Scientist: The target is a helix-turn-helix protein from Nonomuraea, possibly one domain of it: MTDPVRDAAACVAQALGITMAELTEIASTLSASDQPARSDGENLLLALGEIVRSEPSRYDLVDAAEAAKILGVSRSRLHLLAETKPDFPQQRYPHLAGKLWRRQDIDVFNGTWDRRVGRPPKTT

The starting design is a nanobody: QVQLQESGGGLVQAGGSLRLSCVASGRSLSDLVNVWFRQAPGKERKFVAAILGGTTVYAESVKGRFTISRDNAKNTVHLQMNSLKPEDTAVYYCHSLDLLGLESYWGKGTQVTVSS

Predicted structure:
Amino acid sequence: MTDPVRDAAACVAQALGITMAELTEIASTLSASDQPARSDGENLLLALGEIVRSEPSRYDLVDAAEAAKILGVSRSRLHLLAETKPDFPQQRYPHLAGKLWRRQDIDVFNGTWDRRVGRPPKTT
Amino acid sequence: QVQLQESGGGLVQAGGSLRLSCVASGRSLSDLVNVWFRQAPGKERKFVAAILGGTTVYAESVKGRFTISRDNAKNTVHLQMNSLKPEDTAVYYCHSLDLLGLESYWGKGTQVTVSS
Repeated sequence: MTDPVRDAAACVAQALGITMAELTEIASTLSASDQPARSDGENLLLALGEIVRSEPSRYDLVDAAEAAKILGVSRSRLHLLAETKPDFPQQRYPHLAGKLWRRQDIDVFNGTWDRRVGRPPKTT
Repeated sequence: QVQLQESGGGLVQAGGSLRLSCVASGRSLSDLVNVWFRQAPGKERKFVAAILGGTTVYAESVKGRFTISRDNAKNTVHLQMNSLKPEDTAVYYCHSLDLLGLESYWGKGTQVTVSS
């Protein structure tokens, strides 16, 4: 009768510095939504997902707004850089609502790219 | 409804490497929490690795040897297994949790056998 999904949730929570009491409280909110039955372990994993999505900076991740702030560009410019620069860092986690990168990868890119030019300026 | 299909298992000598894949259909993996489990013969199913957003977490027994990753463009989760040991012999299962629909899905598993 062991729930391996509960074991997974406990390991993830420990690595993220999240107490089981904190996790269980959030998981009870998810189970109260009158959804199909899930194991307690599944509710705990979903709660972990919600915590990571809501507080990405706590786990050394930045969203598009923070990445843009680090690089000194608009969010529109950030997305253009991500699409056009081959050395732009890969996303670490696409959420339902947004894109995430490791802060370290954004910091490295910020130290190497030529911020004067996202692309060559036209000559006249 | 999400369907999961594991592949990449097989027979390998100790010290070798394998790369497992879990392809999802029916939904984008960006909506899901993804975990690998394994079940050795006669044992309970155990946690191996998870990826939640950009955060990866590993069971202690596989840290430094296994790497979980996700390719959202191909709707695939991978488990790169290096420095394999006979005790890594198990059926490996992909598991995904639907964050919006609050449902879970299991693959059918893929056999990994590590000979000494």

How does it sit?

Colleague: It lies across two mostly hydrophobic helical stretches. With each chain numbered sequentially, not by an antibody scheme, its framework residues Phe37, Arg45, Phe47 and Trp106 cover target Pro4, Val5, Ala8 and Cys11, while Glu44 hydrogen-bonds to target Thr2. In CDR2, Leu52, Thr55 and Val57 meet target Cys11, Val12, Ala15 and Leu16. In CDR3, Leu97, Leu99 and Leu102 gather around target Leu45 and Leu46, with hydrogen bonds from the Leu102 backbone to target Arg38 and from Ser104 to target Glu42. All structures and binding effects here are a model's predictions, presumably reasonable guesses but not measurements.

Scientist: What happens with V33A in CDR1 and T55S in CDR2?

Colleague: The variant is a poorer predicted binder, so the starting design stays as the incumbent, the best so far. Thr55 rests against target Leu16 and Val33 grazes target Leu45, but with both shortened no reliable pose emerges. Losing nonpolar surface may be the cost.

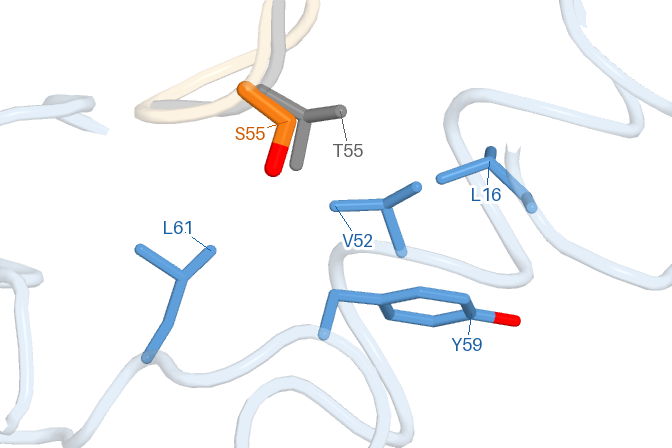
T55S overlaid on the earlier pose, with the old side chain gray, the new one orange, and target Leu16, Val52, Tyr59 and Leu61 blue. Only one of the repeated predictions is pictured each time, with dashes for its possible hydrogen bonds; the text goes by what most predictions agree on, which may be fewer bonds.

Scientist: How about L52I with S104Y?

Colleague: Predicted binding is about level, and neither edit is kept. The pose shifts: binder position 52 moves from target Val12 to Leu16, and Tyr104 trades serine's hydrogen bond with target Glu42 for contact with Val5. Binder Asp31 gains a salt bridge to target Arg92, while other packing comes and goes. These exchanges may simply cancel.

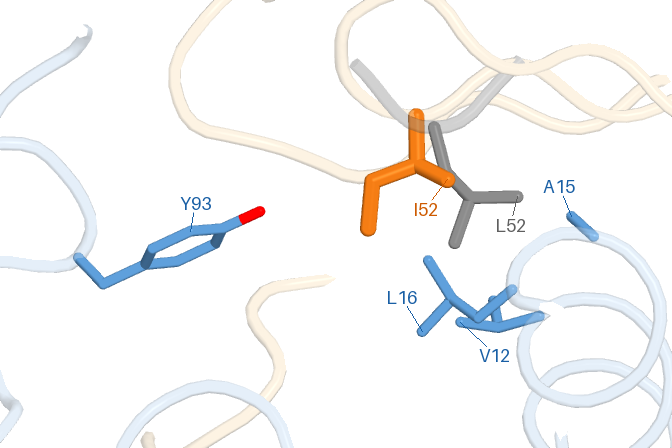
L52I near target Val12, Ala15 and Leu16, with the old binder overlaid on the new pose.

Scientist: And L52F with T55R, both in CDR2?

Colleague: That is a predicted loss. The original side chains touch target Val12 and Leu16, whereas the variant cannot be placed with confidence. A long, charged arginine may suit that greasy patch badly, though its effect cannot be separated from the ring's.

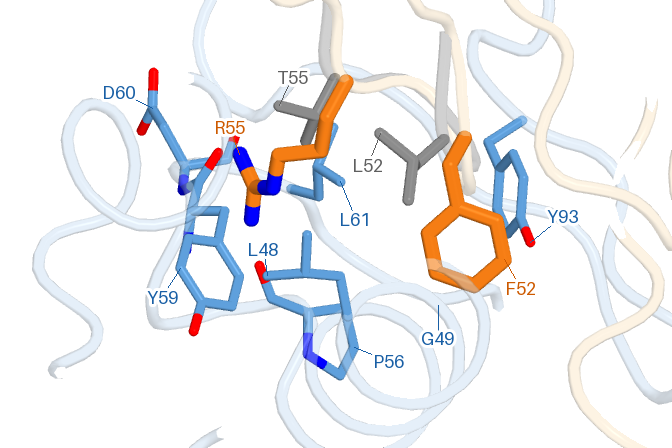
L52F and T55R overlaid on the earlier pose, near target Leu48, Tyr59 and Leu61.

Scientist: In CDR3, what do H95I and L99V do?

Colleague: They are predicted to diminish binding. Leu99 lies against target Leu46, and His95 only skims target Val5 and Glu42. The variant has no dependable pose, so I can only suggest that valine lacks reach or that histidine helps support the loop.

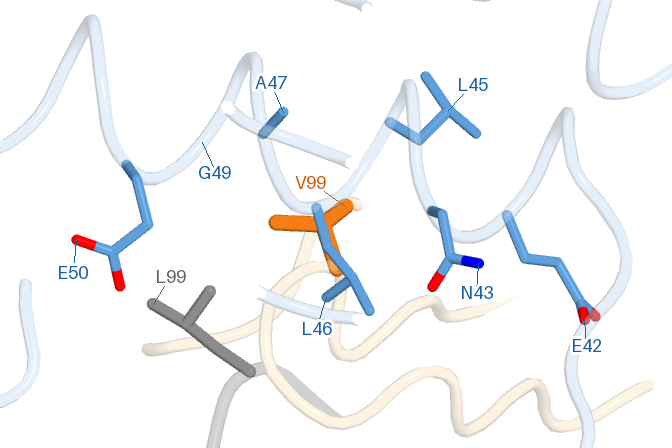
L99V overlaid on the earlier pose, near target Leu45, Leu46 and Gly49.

Scientist: What about G54V in CDR2 and L100P in CDR3?

Colleague: This is a predicted gain, and the variant becomes the incumbent. Gly54 hardly reaches target Arg92 and Tyr93; in a shifted pose, Val54 settles against target Leu61 and Val62. Giving that nonpolar loop a side chain to meet plausibly helps. Binder position 100 has no lasting contact before or after, although proline might contribute by stiffening CDR3.

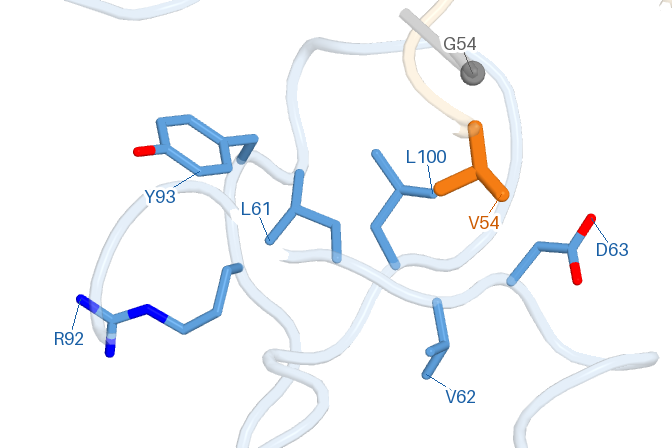
G54V with target Leu61, Val62, Arg92 and Tyr93.

Scientist: Building on that, what of V54Y and L102I?

Colleague: The variant is expected to be a much weaker binder. Tyr54 keeps target Leu61 but loses Val62. Ile102 still touches target Leu46 but lacks the backbone hydrogen bond to Arg38, and binder Glu44 loses its bond to target Thr2. The large ring, or branching next to the backbone at 102, may disturb the fit.

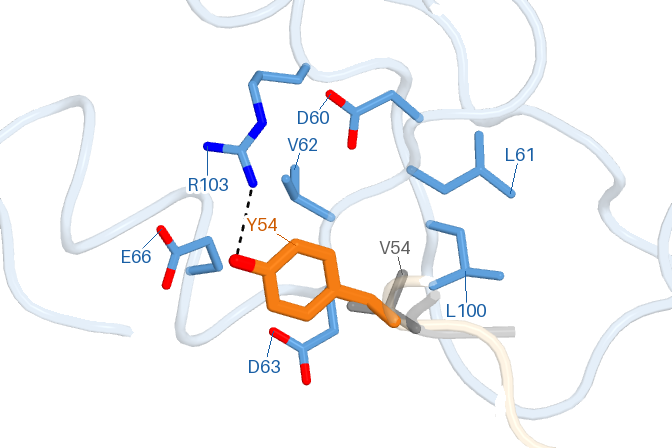
V54Y beside target Leu61, Val62 and Asp63.

Scientist: Suppose CDR2 takes L52F and V57F.

Colleague: Predicted binding hardly moves, so the incumbent stays. Phe52 exchanges target Val52 for Val12 and Leu48. Phe57 gives up target Cys11, keeps Val12 and adds Ala15, Leu16 and Leu96. This hydrophobic face seems able to accommodate rings, but the wider contact brings no evident advantage.

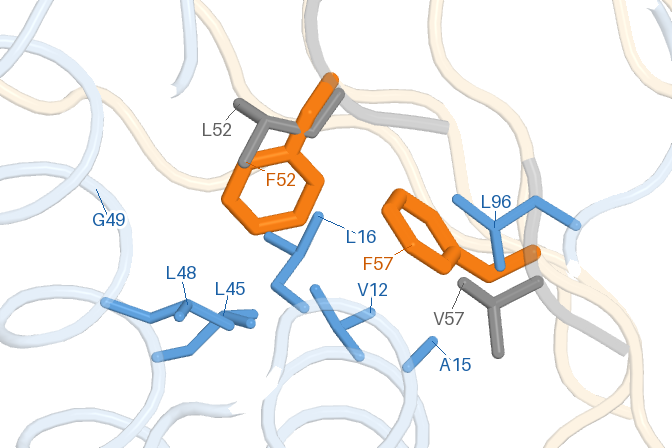
V57F and L52F among target Val12, Ala15, Leu16, Leu48 and Leu96.

Scientist: What comes of H95N and S104Q?

Colleague: A large predicted loss. In the incumbent, Ser104 hydrogen-bonds to target Glu42, and His95 sits lightly by target Glu42 and Leu45. The variant yields no trustworthy pose. Both replacements can form hydrogen bonds, which suggests that length and shape matter here as well as polarity.

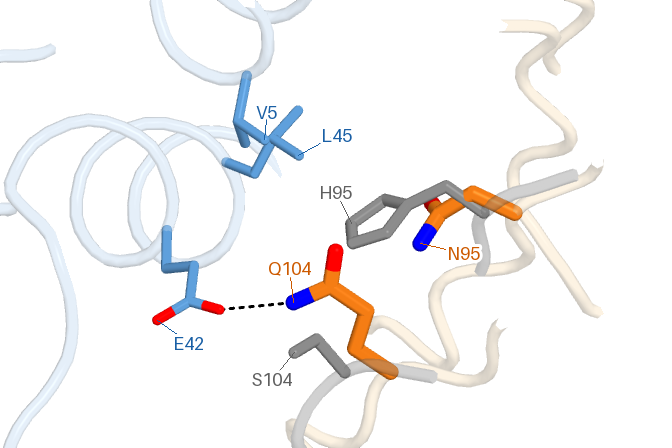
S104Q and H95N with target Val5, Glu42 and Leu45.

Scientist: And V57P together with L97F?

Colleague: That variant is a far poorer predicted binder. Val57 covers target Cys11 and Val12, and Leu97 covers target Leu45 and Leu46, but after the edits the placement is uncertain. Proline removes a backbone hydrogen-bond donor and may distort the strand, while phenylalanine may crowd its site.

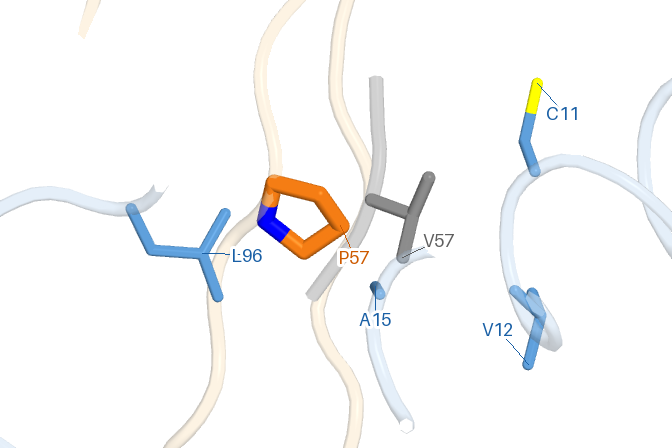
V57P near target Cys11, Val12 and Ala15.

Scientist: What if L97F comes with L99M instead?

Colleague: The pair is predicted to diminish binding sharply. Phe97 retains target Leu45 and Leu46 and adds Glu42, while Met99 meets target Leu46 and Gly49 as leucine does. However, binder Leu52 leaves target Val52, and the backbone bond to target Arg38 disappears. Both Phe97 variants fit the idea of excess bulk there, though neither isolates it.

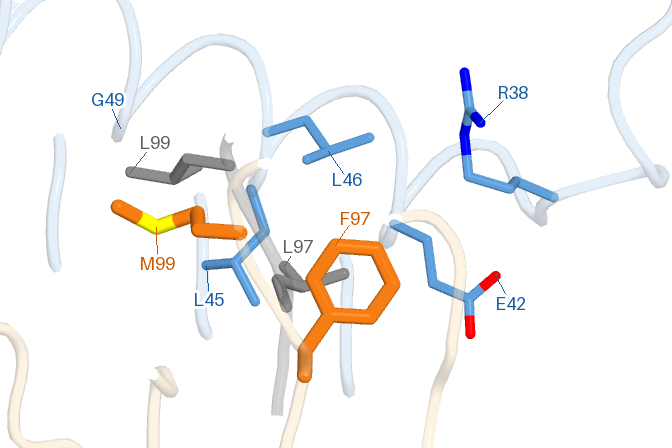
L99M and L97F with target Arg38, Glu42, Leu45, Leu46 and Gly49.

Scientist: How do V54E and V57R fare?

Colleague: The predicted loss is large. The valines lie on target Leu61 and Val62 and on Cys11 and Val12, respectively, and the charged variant finds no convincing pose. Burying a charge against nonpolar surface strips away its water with little in return, which is a likely explanation.

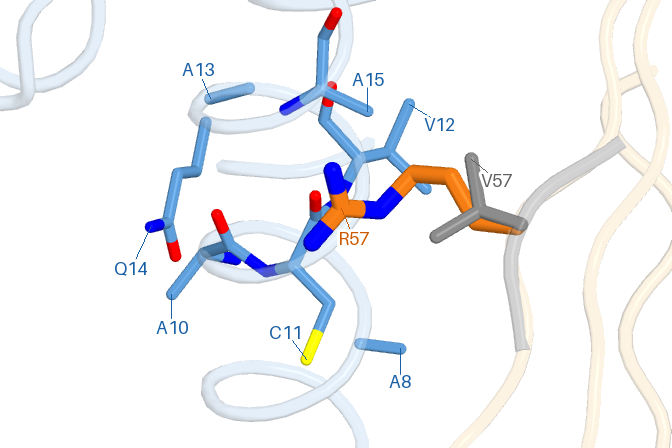
V57R overlaid on the earlier pose, near target Cys11, Val12 and Ala15.

Scientist: What about V57I and L97V?

Colleague: The variant is expected to be a stronger binder, and both edits carry forward. Ile57 holds target Cys11 and Val12 and extends to Ala15. Val97 keeps target Leu45 and Leu46 with one carbon fewer. Binder Glu44 and His95 also close onto target Thr2 and Val5, respectively. A little more bulk at one site and less at the other may improve the seating.

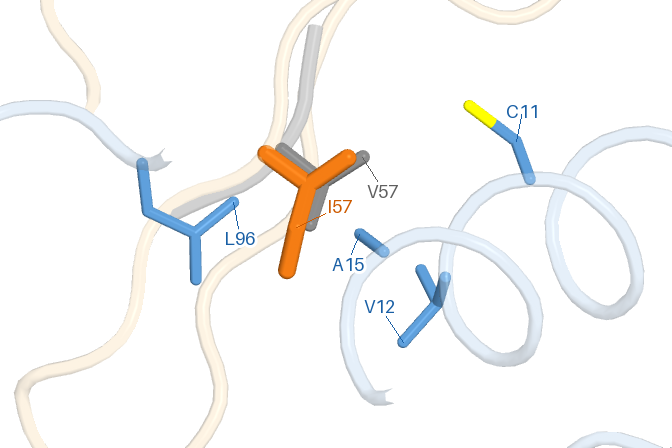
V57I beside target Cys11, Val12, Ala15 and Leu96.

Scientist: Then V35M in CDR1, with L99R?

Colleague: That makes a much poorer predicted binder. Met35 meets target Leu45 more fully than valine does, but Arg99 abandons leucine's packing on target Leu46 and Gly49 and merely brushes Glu50 and Arg53. Binder Leu102 picks up target Leu30 and Leu46, apparently without compensating. Lost hydrophobic cover at 99 may be responsible.

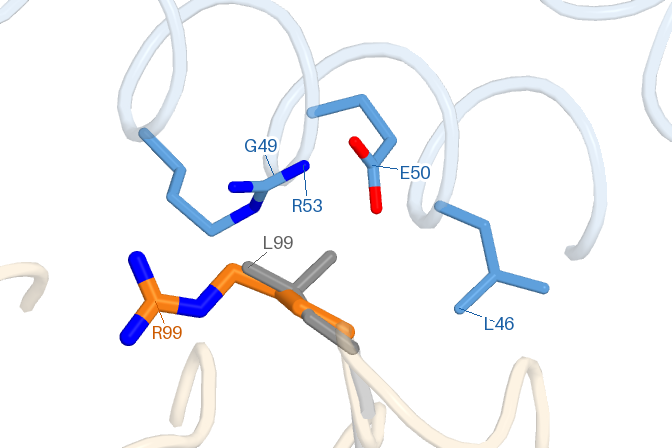
L99R with target Leu46, Gly49, Glu50 and Arg53.

Scientist: Back in CDR2, what do L52I and T55V give?

Colleague: They are predicted to boost binding, making this the new incumbent. Ile52 touches target Val52 just as leucine does. Thr55 only skirts target Leu16 and its neighbors, whereas Val55 sits against Leu16, and binder Leu99 adds target Arg53. Replacing threonine's hydroxyl with a methyl plausibly suits this oily patch, though the credit belongs to the pair.

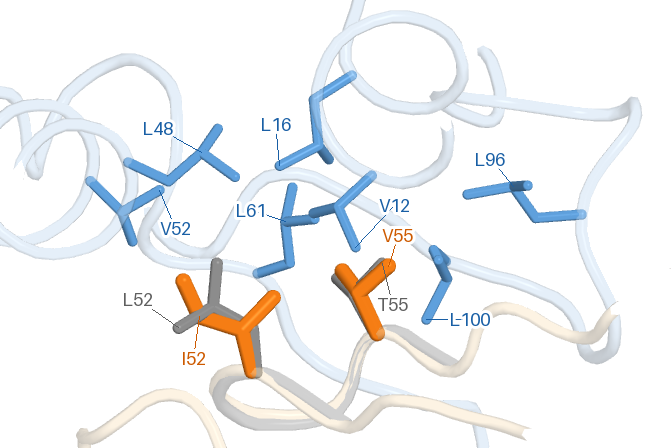
L52I and T55V among target Leu16, Val52, Leu61 and Leu100.

Scientist: And V35F with V54A?

Colleague: The variant is expected to be a weaker binder. Val54 now spans target Leu61, Val62 and Leu100, of which alanine keeps only Val62. Phe35 stays on target Leu45, but binder Val33 loses that residue and Ser104 parts from target Glu42. Alanine may underfill its site while the ring displaces its neighbors.

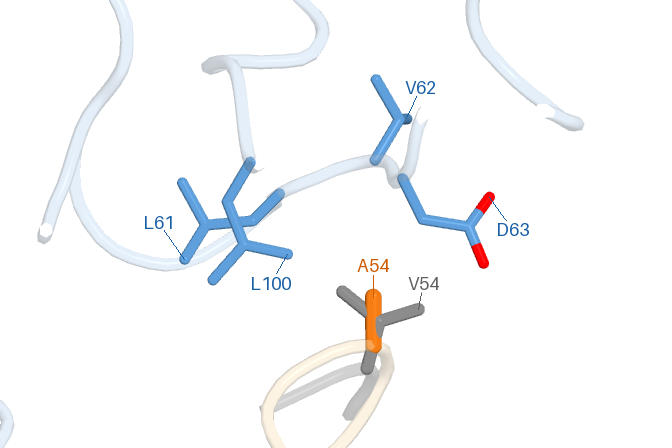
V54A beside target Leu61, Val62 and Leu100.

Scientist: What happens with D98S and P100I in CDR3?

Colleague: There is essentially no predicted change, and the incumbent stands. Binder position 98 only grazes target Leu46 as either residue, and position 100 still has no steady partner. Both seem peripheral, and proline appears dispensable in this setting.

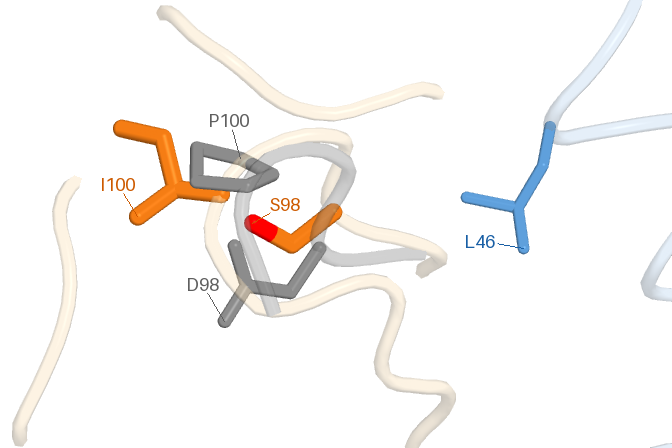
D98S and P100I with target Leu46.

Scientist: How about V35I and H95G?

Colleague: They bring a large predicted loss. Binder position 35 switches from target Leu45 to Ala8, and Gly95 loses histidine's light contacts. Binder Val33, Ile52 and Val55 come away from target Leu45, Val52 and Leu16, respectively, despite some new packing elsewhere. Every variant replacing His95 loses ground, hinting at a supporting role, although each carries another edit.

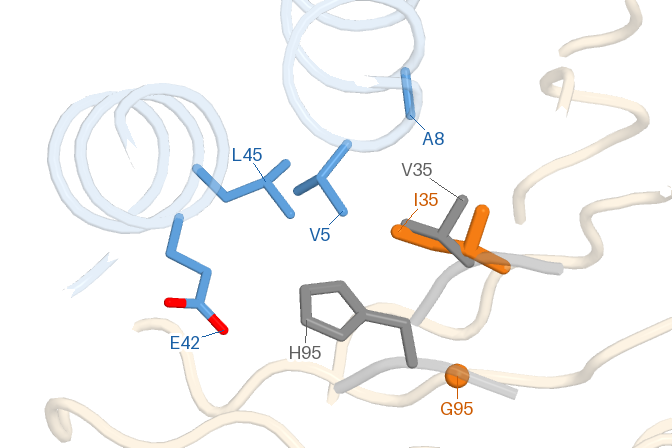
V35I and H95G near target Val5, Ala8, Glu42 and Leu45.

Scientist: What if D98S is paired with E103S?

Colleague: Expected binding stays about the same, so neither edit is adopted. Both binder positions remain at the fringe of target Leu46. Binder His95 and Leu102 gain some packing and Val33 loses some. The two negative charges appear to contribute little overall.

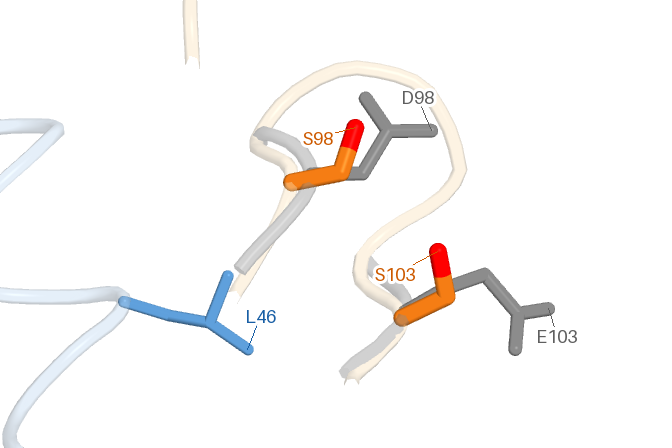
D98S and E103S with target Leu46.

Scientist: And V35Y with I52Y?

Colleague: This variant is a poorer predicted binder. The tyrosines keep the contacts with target Leu45 and Val52, and binder Val54 adds target Asp63. But binder Val33, Phe37 and Val55 lose target Leu45, Pro4 and Leu16, respectively. The rings may prop the surfaces apart.

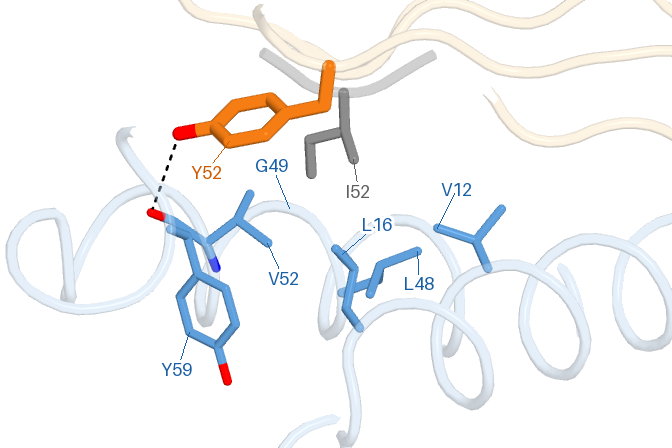
I52Y among target Val12, Leu16, Leu48 and Val52.

Scientist: Which design is best overall?

Colleague: The incumbent carrying L52I, G54V, T55V, V57I, L97V and L100P. It is a far better predicted binder than the start, with a confidently modelled interface.

Its sequence is: QVQLQESGGGLVQAGGSLRLSCVASGRSLSDLVNVWFRQAPGKERKFVAAIIGVVTIYAESVKGRFTISRDNAKNTVHLQMNSLKPEDTAVYYCHSVDLPGLESYWGKGTQVTVSS

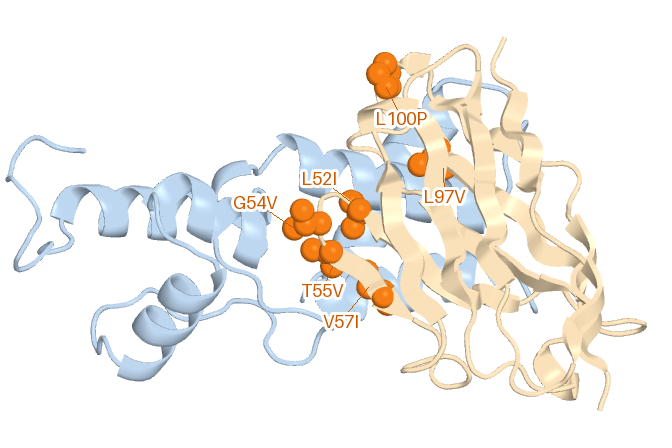
The final complex, with the target pale blue, the binder pale orange and side chains that differ from the start as orange spheres.

Scientist: So what does this target want from a binder?

Colleague: The predictions favor compact hydrophobic side chains, with the caution that every edit comes in a pair. In CDR2, that means Ile52 on target Val52, Val54 on target Leu61, Val62 and Leu100, Val55 on target Leu16, and Ile57 on target Cys11, Val12 and Ala15. Binder Val33, Val35 and Val97 surround target Leu45, while Leu99 covers target Leu46, Gly49 and Arg53.

The favored design retains the framework aromatics Phe37, Phe47 and Trp106 on the target's first helix, along with binder His95. It also keeps hydrogen bonds from Glu44 to target Thr2, from the Leu102 backbone to target Arg38, and from Ser104 and Trp106 to target Glu42.

Binder positions 98, 100 and 103 look tolerant. The predictions argue against charges at 54, 55, 57 and 99, aromatic rings at 35, 54 and 97, and proline at 57. They favor filling each nonpolar patch without dislodging the contacts around it.